# Editing a minibinder against a Ferrovibrio DUF3861 protein

The target is a DUF3861 domain-containing protein from Ferrovibrio.

Target sequence: MRGHRYRVTVEHLGTPRDGMEKQPELVFEAVNHDEIISIVQRIRASGHYADDEAAAIGIGLKLFSEAMLKRKDDPLFQALRPAFSSFIGGLKARNRGEGSSAAGTAGAA

Starting binder sequence: SYPGDPVEGDAEIREIAAAFNRLMIEIARAPDGNDPAAARRAVARRFPGMSDRQVDNFAFFYLVNFDPEVPLPAEDVRALLD

Computed backbone of the complex, before any changes:
């Protein structure tokens, strides 16, 4: 598959309670039609999210969207398509309209 | 030329890919390009011979990708037509 190739590393940095053991590092590779890092920067620039929140949204969304494309015939994934499409469309629109929203158009939005 | 295979050959696949690449750019430029229903209608209008399932697959591919100029190799086109 042609595309942008990534190595994803998840480090388990902390636990909610004393005495819990951390999991070993998880490493995997993924390929994406989009360049993901620039998408994260655009989501960050929208002004709607903290930086790490924007990164989690963008990375999670783009990794999952490739699974959606691969699993186009799986009923579990098909059931999510309408909501997923609406969410992505809304996210893209939010990114495009940031400048106009910064003037406090809350009642119009 | 097997019966029941509506799209065959690398040349036909490449034509569909090129037409859909151009369409994605057009949809992305439209004010309603992020609306799933509008994207679906644009695909259906451009490719009137596609089934509803094929239209949904192509529209979904457009919607999940942020860059309308993403490459669309023949493997992906065949998967979307399937």
């Amino acid at each position: 598959m042609r595309g942008h190739r990534y190595r994803v590393t998840v480090e388990h940095l902390g636990t909610p309670r004393d005495g819990m053991e951390k999991q070993p590092e998880l490493v995997f590779e993924a390929v994406n039609h989009d360049e993901i890092i620039s998408i994260v920067q655009r989501i960050r620039a929208s002004g709607h999210y903290a930086d790490d929140e924007a990164a989690a949204i963008g990375i999670g969304l783009k990794l999952f969207s490739e699974a959606m494309l691969k699993r186009k015939d799986d009923p579990l994934f098909q059931a999510l398509r309408p909501a997923f499409s609406s969410f992505i469309g809304g996210l893209k629109a939010r990114n495009r309209g940031e400048g106009s929203s910064a003037a406090g158009t809350a009642g119009a939005a | 030329s097997y019966p029941g295979d509506p799209v065959e050959g690398d040349a036909e696949i490449r034509e569909i890919a090129a037409a859909f690449n151009r369409l994605m750019i057009e949809i992305a430029r439209a004010p309603d390009g992020n609306d799933p229903a509008a994207a679906r209608r644009a695909v259906a209008r451009r490719f009137p011979g596609m089934s509803d399932r094929q239209v949904d697959n192509f529209a979904f591919f457009y919607l999940v990708n942020f860059d309308p100029e993403v490459p669309l190799p023949a493997e992906d086109v065949r998967a979307l037509l399937d």

Every structure and binding outcome here is predicted by computation, and none is measured.

## Phenylalanine 60 to glutamine and alanine 79 to aspartate

Think of this pair as a large predicted downgrade to binding from the starting design, our first baseline. In binder helix 3, Phe60 rests against the target's Met68, Leu69, Arg81 and Phe84. Glutamine hydrogen-bonds to target Ser85 but loses Met68 and Phe84, while Asp79 in helix 4 adds a salt bridge to target Lys72. A polar amide probably suits that greasy patch poorly, though this mutant cannot separate the two edits.

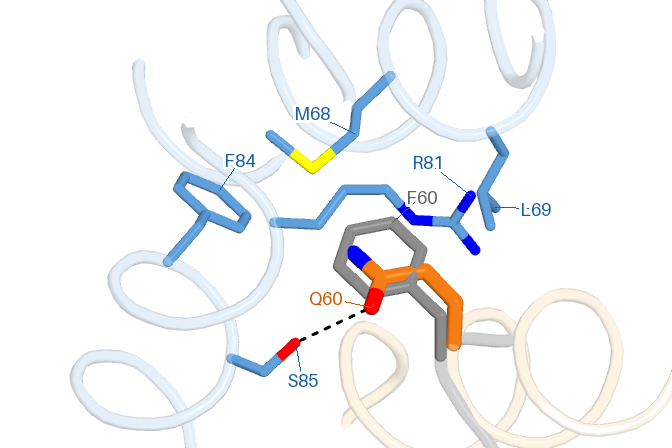
Phenylalanine 60 to glutamine, with the old side chain gray, the new one orange, and target Met68, Leu69, Arg81, Phe84 and Ser85 blue. Dashes in these pictures mark polar contacts in a single prediction; the text counts only contacts that most of the models share.

## Alanine 30 to tyrosine and aspartate 76 to glutamine

This mutant's predicted affinity sinks far below the baseline. The binder's loop residue Ala30 only grazes target Arg96, and tyrosine finds no lasting partner. In helix 4, Asp76 lies against target His33 and hydrogen-bonds to it. Glutamine does neither, and binder Val70 also loses touch with His33. Loosening the hold on that histidine may matter, but either edit could be responsible.

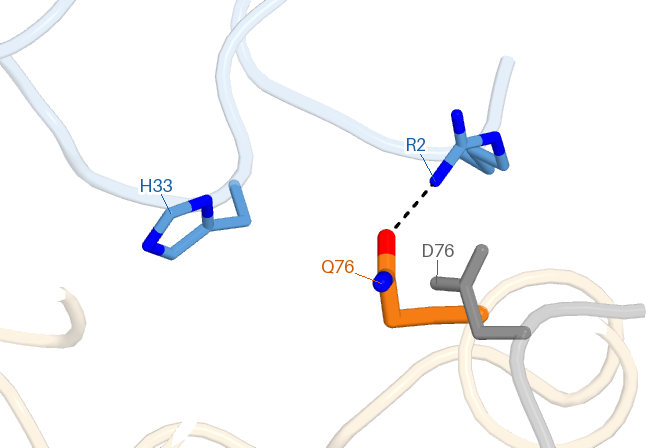
Aspartate 76 to glutamine, with target Arg2 and His33.

## Leucine 63 to methionine

Applied to this binder, the edit is predicted to benefit binding. Position 63 in helix 3 keeps its backbone hydrogen bond to target Lys92, and methionine now reaches target Ser85. Elsewhere, binder Phe66 gains contact with target Ile88, and binder Pro73 with target Arg2. The longer, unbranched side chain plausibly settles more easily against the target helix. This mutant becomes the baseline.

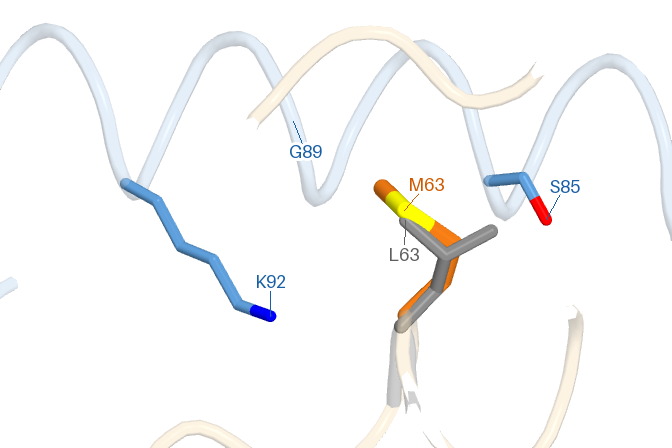
Leucine 63 to methionine, with target Ser85, Gly89 and Lys92.

## Phenylalanine 58 to leucine and glutamate 75 to leucine

Computed against the baseline, the outcome is positive for binding. Position 58 in helix 3 has no persistent contact with the target before or after. In helix 4, Leu75 gives up the glutamate's salt bridge to target Arg2, and binder Asp76 loses its hydrogen bond to target His33, so that bond appears dispensable. These losses do not explain the gain, and neither edit can be credited alone. Both are carried forward.

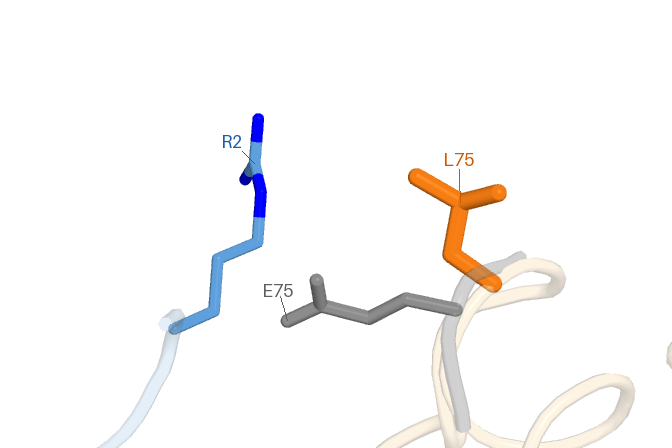
Glutamate 75 to leucine, with target Arg2.

## Phenylalanine 60 to tryptophan

Upon this edit, the complex is predicted to form less readily than with the baseline. Tryptophan keeps the phenylalanine's partners and adds the target's Ser85 and Ile88. Meanwhile, binder Val64 loses target Phe84 and comes to lean on target His33. The larger ring may crowd its neighbor one helical turn away: touching more of the target need not mean fitting it better.

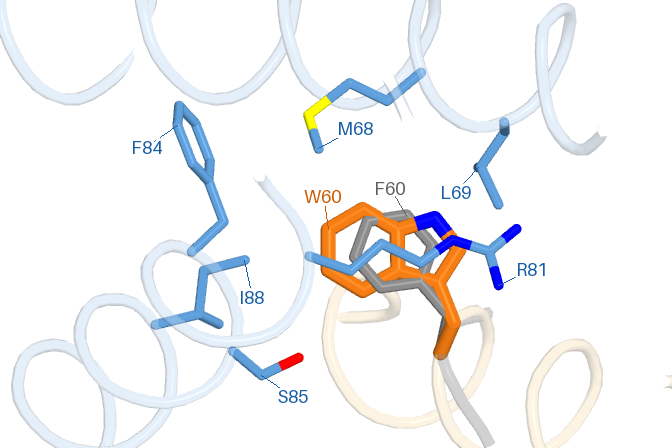
Phenylalanine 60 to tryptophan, with target Met68, Leu69, Arg81, Phe84, Ser85 and Ile88.

## Alanine 79 to glutamine

For this mutant, the computed binding call is essentially unchanged from the baseline. Binder position 79 hydrogen-bonds to target Lys72 through the backbone, and glutamine preserves that bond without adding anything. A backbone hydrogen bond between binder Ala28 and target Arg96 disappears at no evident cost. The baseline keeps alanine.

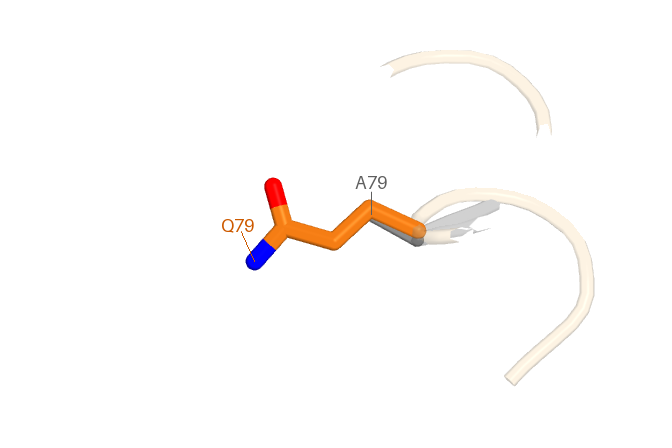
Alanine 79 to glutamine, with no target residue near enough to draw.

## Valine 64 to threonine

Think of this as a neutral edit for predicted binding. Val64 in binder helix 3 nestles among the target's Ser65, Leu69, Phe84 and Ile88. Threonine, similar in shape but bearing a hydroxyl, keeps Ser65 and the backbone hydrogen bonds to target His33 and Lys62. It loses the hydrophobic partners, and binder Phe60 loses target Phe84, but a new hydrogen bond to His33 may compensate. Valine stays.

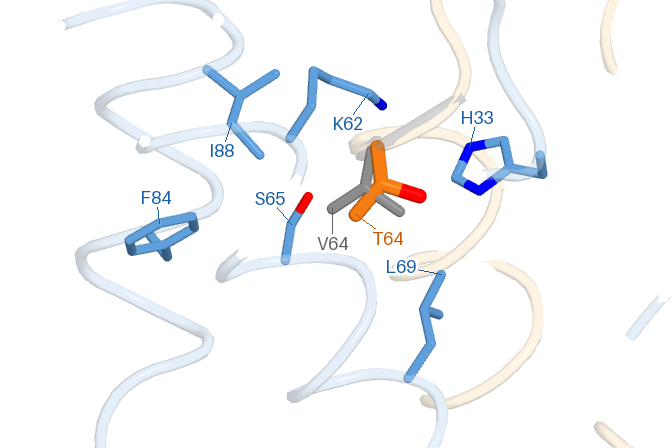
Valine 64 to threonine, with target His33, Lys62, Ser65, Leu69, Phe84 and Ile88.

## Aspartate 67 to tryptophan

This mutant's affinity is expected to fall below the baseline. The binder's loop residue Asp67 forms a salt bridge with target Arg42 and, despite their like charges, a backbone hydrogen bond with target Asp34. With tryptophan the binder shifts, and the ring lies against the target's Ile39, Leu61, Lys62, Ile88, Leu91 and Lys92, the surface binder Phe66 uses in the baseline. Both Phe66 and position 67 lose their backbone bonds to Asp34. The new packing seems not to repay the disruption of this loop.

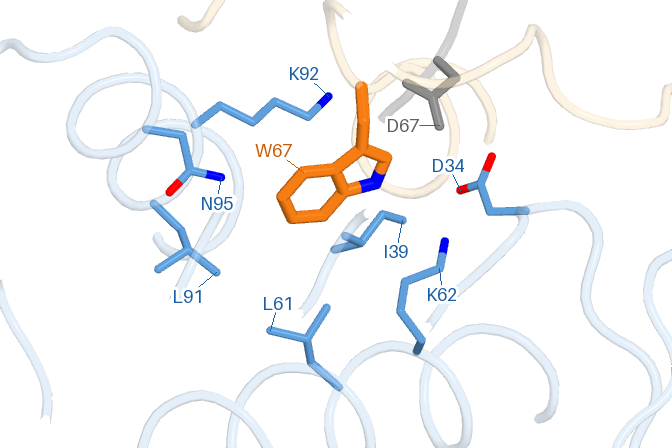
Aspartate 67 to tryptophan, with the old binder overlaid on the new pose beside target Asp34, Ile39, Leu61, Lys62, Leu91 and Lys92.

## Alanine 79 to isoleucine

In this binder, the edit is predicted to be neutral for binding. The backbone hydrogen bond to target Lys72 persists, and the branched hydrophobic side chain picks up no partner. Together with the glutamine result, this suggests that side-chain identity matters little here. The edit is not kept.

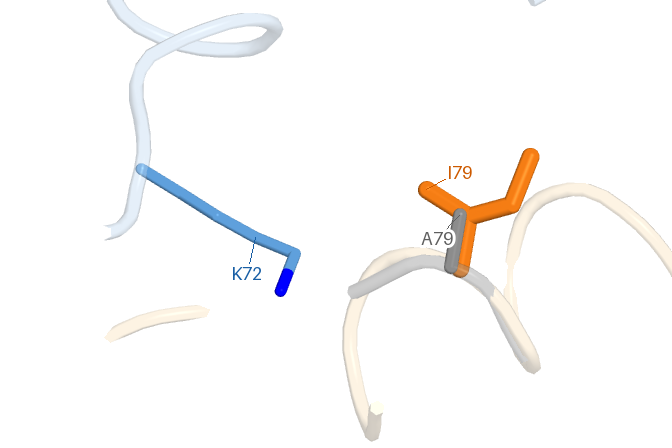
Alanine 79 to isoleucine, with target Lys72.

## Asparagine 57 to alanine

Set against the baseline, the computed outcome is negative for binding. Asn57 in binder helix 3 sits against target Lys72 and hydrogen-bonds to target Arg81. Alanine, short and without a polar side chain, only brushes Arg81. No other contacts change, so losing the asparagine's interactions is the likely cause.

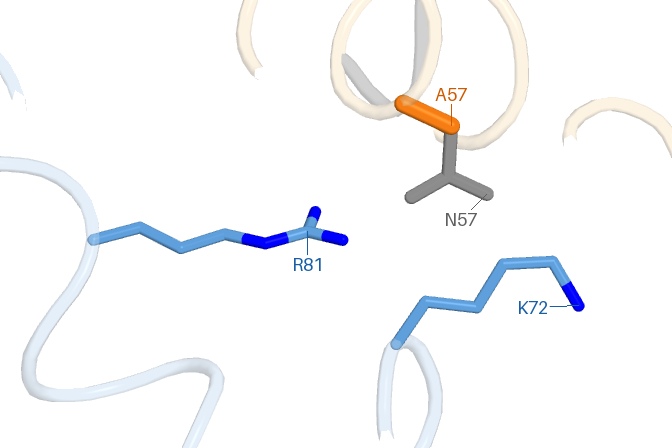
Asparagine 57 to alanine, with target Lys72 and Arg81.

## Proline 73 to serine and alanine 79 to aspartate

With these edits, the modelled complex forms about as readily as before. Binder loop position 73 skims target Arg2 as either residue. Asp79 keeps the backbone bond to target Lys72, this time without a salt bridge. Neither edit is kept, but the tolerance of Asp79 here points toward Gln60 as the more likely problem in the first mutant.

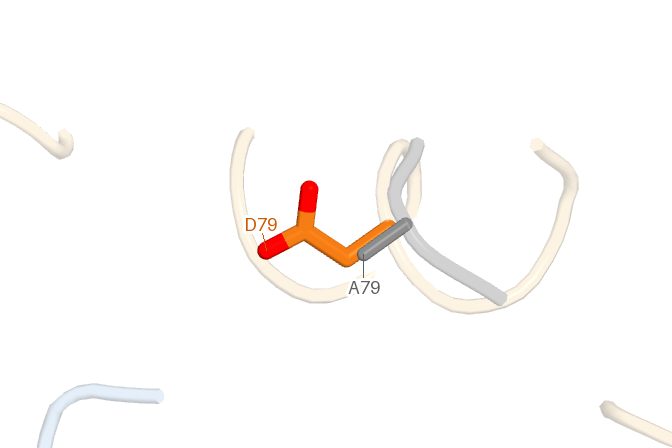
Alanine 79 to aspartate, with no target residue within drawing range.

## Asparagine 34 to tyrosine

The predicted binding call for this edit is about level with the baseline. The binder's loop residue Asn34 touches target Gly89. Tyrosine spreads further over the target's Lys92, Ala93, Arg96 and Ala109 and hydrogen-bonds to Arg96, while binder Ala28 loses its backbone bond to that arginine. The contacts do not explain why the wider footprint brings no gain. Asparagine stays.

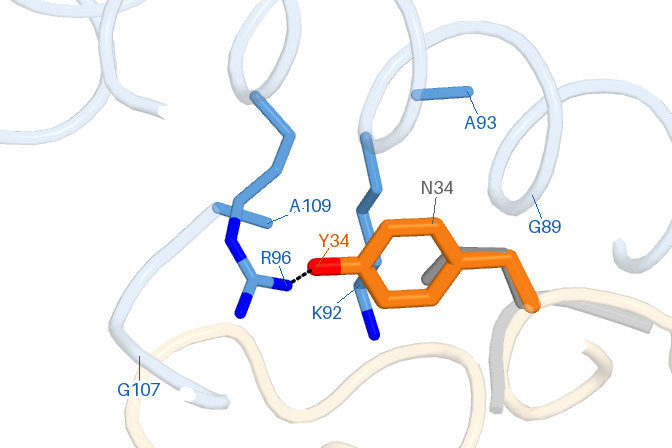
Asparagine 34 to tyrosine, with target Gly89, Lys92, Ala93, Arg96 and Ala109.

## Proline 36 to tyrosine

Think of this edit as a downgrade to predicted binding. Pro36 in binder helix 2 rests on target Ser85, and tyrosine adds target Pro82. Binder Asp56 gains a salt bridge to target Arg81, while binder Ala79 loses its backbone bond to target Lys72. The bulky ring may unsettle how the binder sits, or the proline's rigidity may be missed.

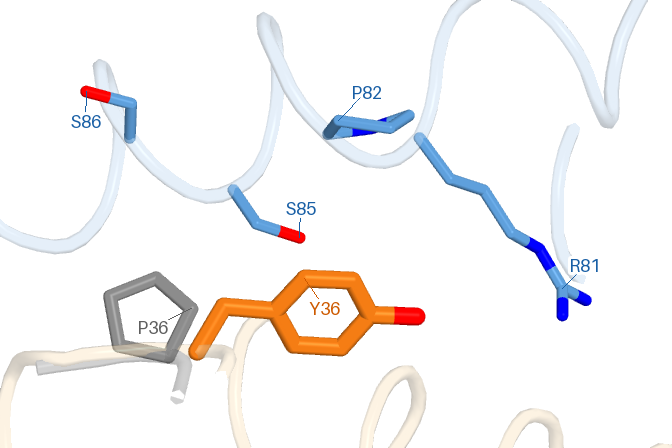
Proline 36 to tyrosine, with target Arg81, Pro82, Ser85 and Ser86.

## Phenylalanine 61 to tyrosine

This mutant's predicted affinity stays roughly level with the baseline. From binder helix 3, either ring lies against the target's His33 and Leu69. The added hydroxyl makes no new bond to the target, so the shared aromatic ring probably does the work. The link from binder Ala28 to target Arg96 again drops out. The baseline keeps phenylalanine.

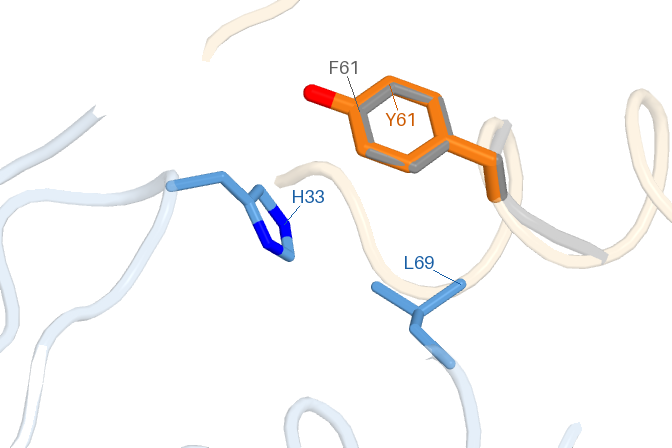
Phenylalanine 61 to tyrosine, with target His33 and Leu69.

## Asparagine 57 to glutamate and valine 64 to histidine

Applied together, these edits are predicted to be strongly detrimental to binding. Glu57 forms a salt bridge with target Arg81, and His64 hydrogen-bonds to target Ser65 but loses target Leu69. Around them, binder Arg53 loses its salt bridge to target Asp73, and the binder's Phe60 and Phe66 lose the target's Phe84 and Leu91, respectively. Histidine may be too bulky for a site that accepts valine and threonine, though the glutamate could also be at fault.

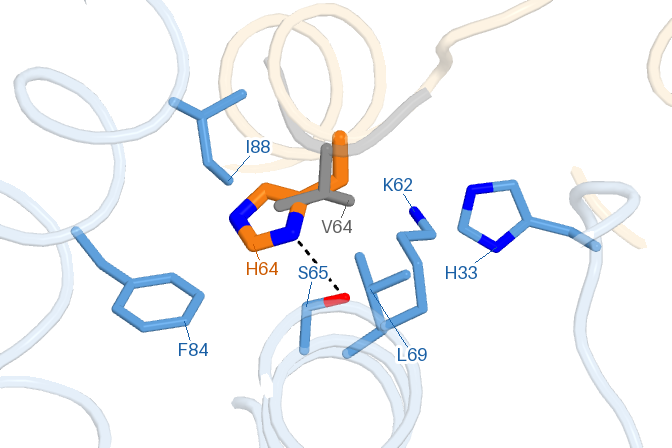
Valine 64 to histidine, with target His33, Lys62, Ser65, Leu69, Phe84 and Ile88.

## Aspartate 56 to serine and phenylalanine 60 to isoleucine

Computed against the baseline, the outcome is sharply negative for binding. Position 56 in binder helix 3 makes only glancing contact with target Arg81 either way. Ile60 keeps the target's Met68 and Arg81 but loses Leu69 and Phe84, and binder Ala28 lets go of target Arg96. Isoleucine probably cannot span the patch as a flat ring does, although its effect is not isolated here.

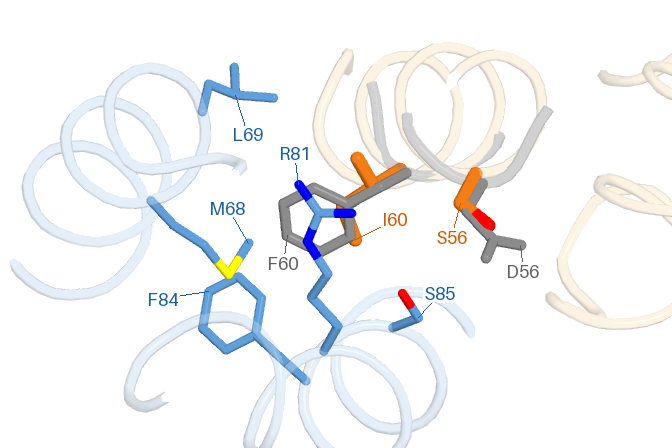
Phenylalanine 60 to isoleucine and aspartate 56 to serine, with target Met68, Leu69, Arg81, Phe84 and Ser85.

## Glutamate 8 to tyrosine

Upon this edit, the complex is predicted to form more readily. Position 8 lies in a binder loop, and neither side chain holds a contact with the target. The only addition is between binder Phe66 and target Ala109, which hardly explains the result, so the effect may be indirect. This mutant becomes the baseline.

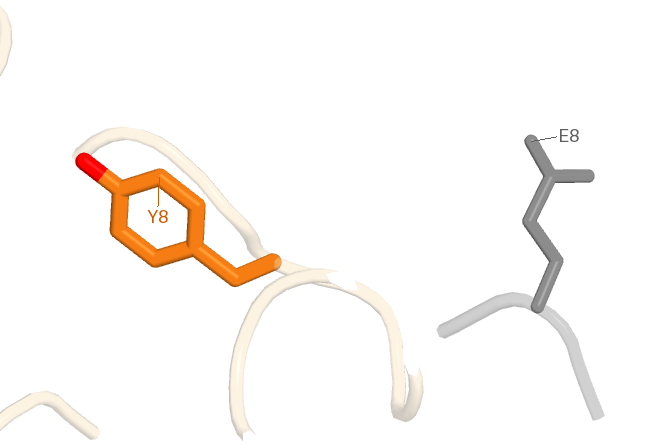
Glutamate 8 to tyrosine, with the old binder overlaid on the new pose and no target residue near enough to draw.

## The best design and what this target wants

The top-ranked design combines glutamate 8 to tyrosine, phenylalanine 58 to leucine, leucine 63 to methionine and glutamate 75 to leucine. Its predicted binding is far better than the start's, and its interface is modelled with confidence.

Final binder sequence: SYPGDPVYGDAEIREIAAAFNRLMIEIARAPDGNDPAAARRAVARRFPGMSDRQVDNLAFFYMVNFDPEVPLPALDVRALLD

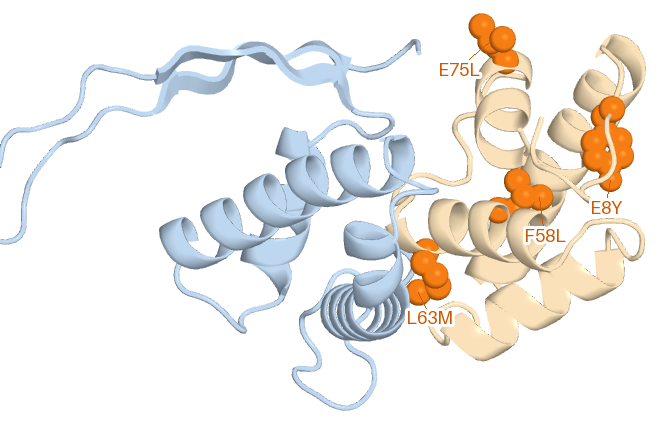
The whole final complex, with the target pale blue, the binder pale orange and the side chains that differ from the start as orange spheres.

The predictions favor an interface carried by binder helix 3 and the following loop. At position 60 they prefer phenylalanine against the target's Met68, Leu69, Arg81 and Phe84, since every mutant replacing it fares worse. They favor asparagine at 57 to hydrogen-bond with target Arg81, and methionine at 63 to reach target Ser85. Position 61 accepts phenylalanine or tyrosine, and position 64 a compact valine or threonine. In the loop, Phe66, never itself edited, covers the target's Ile39, Leu61, Ile88 and Leu91, while Asp67 pairs with target Arg42.

Toward the edges, binder positions 34 and 79 tolerate change without predicted gain, and positions with no target contact can still matter. The predictions argue against tryptophan at 60 or 67, tyrosine in place of Pro36, and the paired edits at 30 and 76 or at 57 and 64. Above all, they disfavor gaining contacts at the expense of the fit around the binder's Phe60 and Phe66.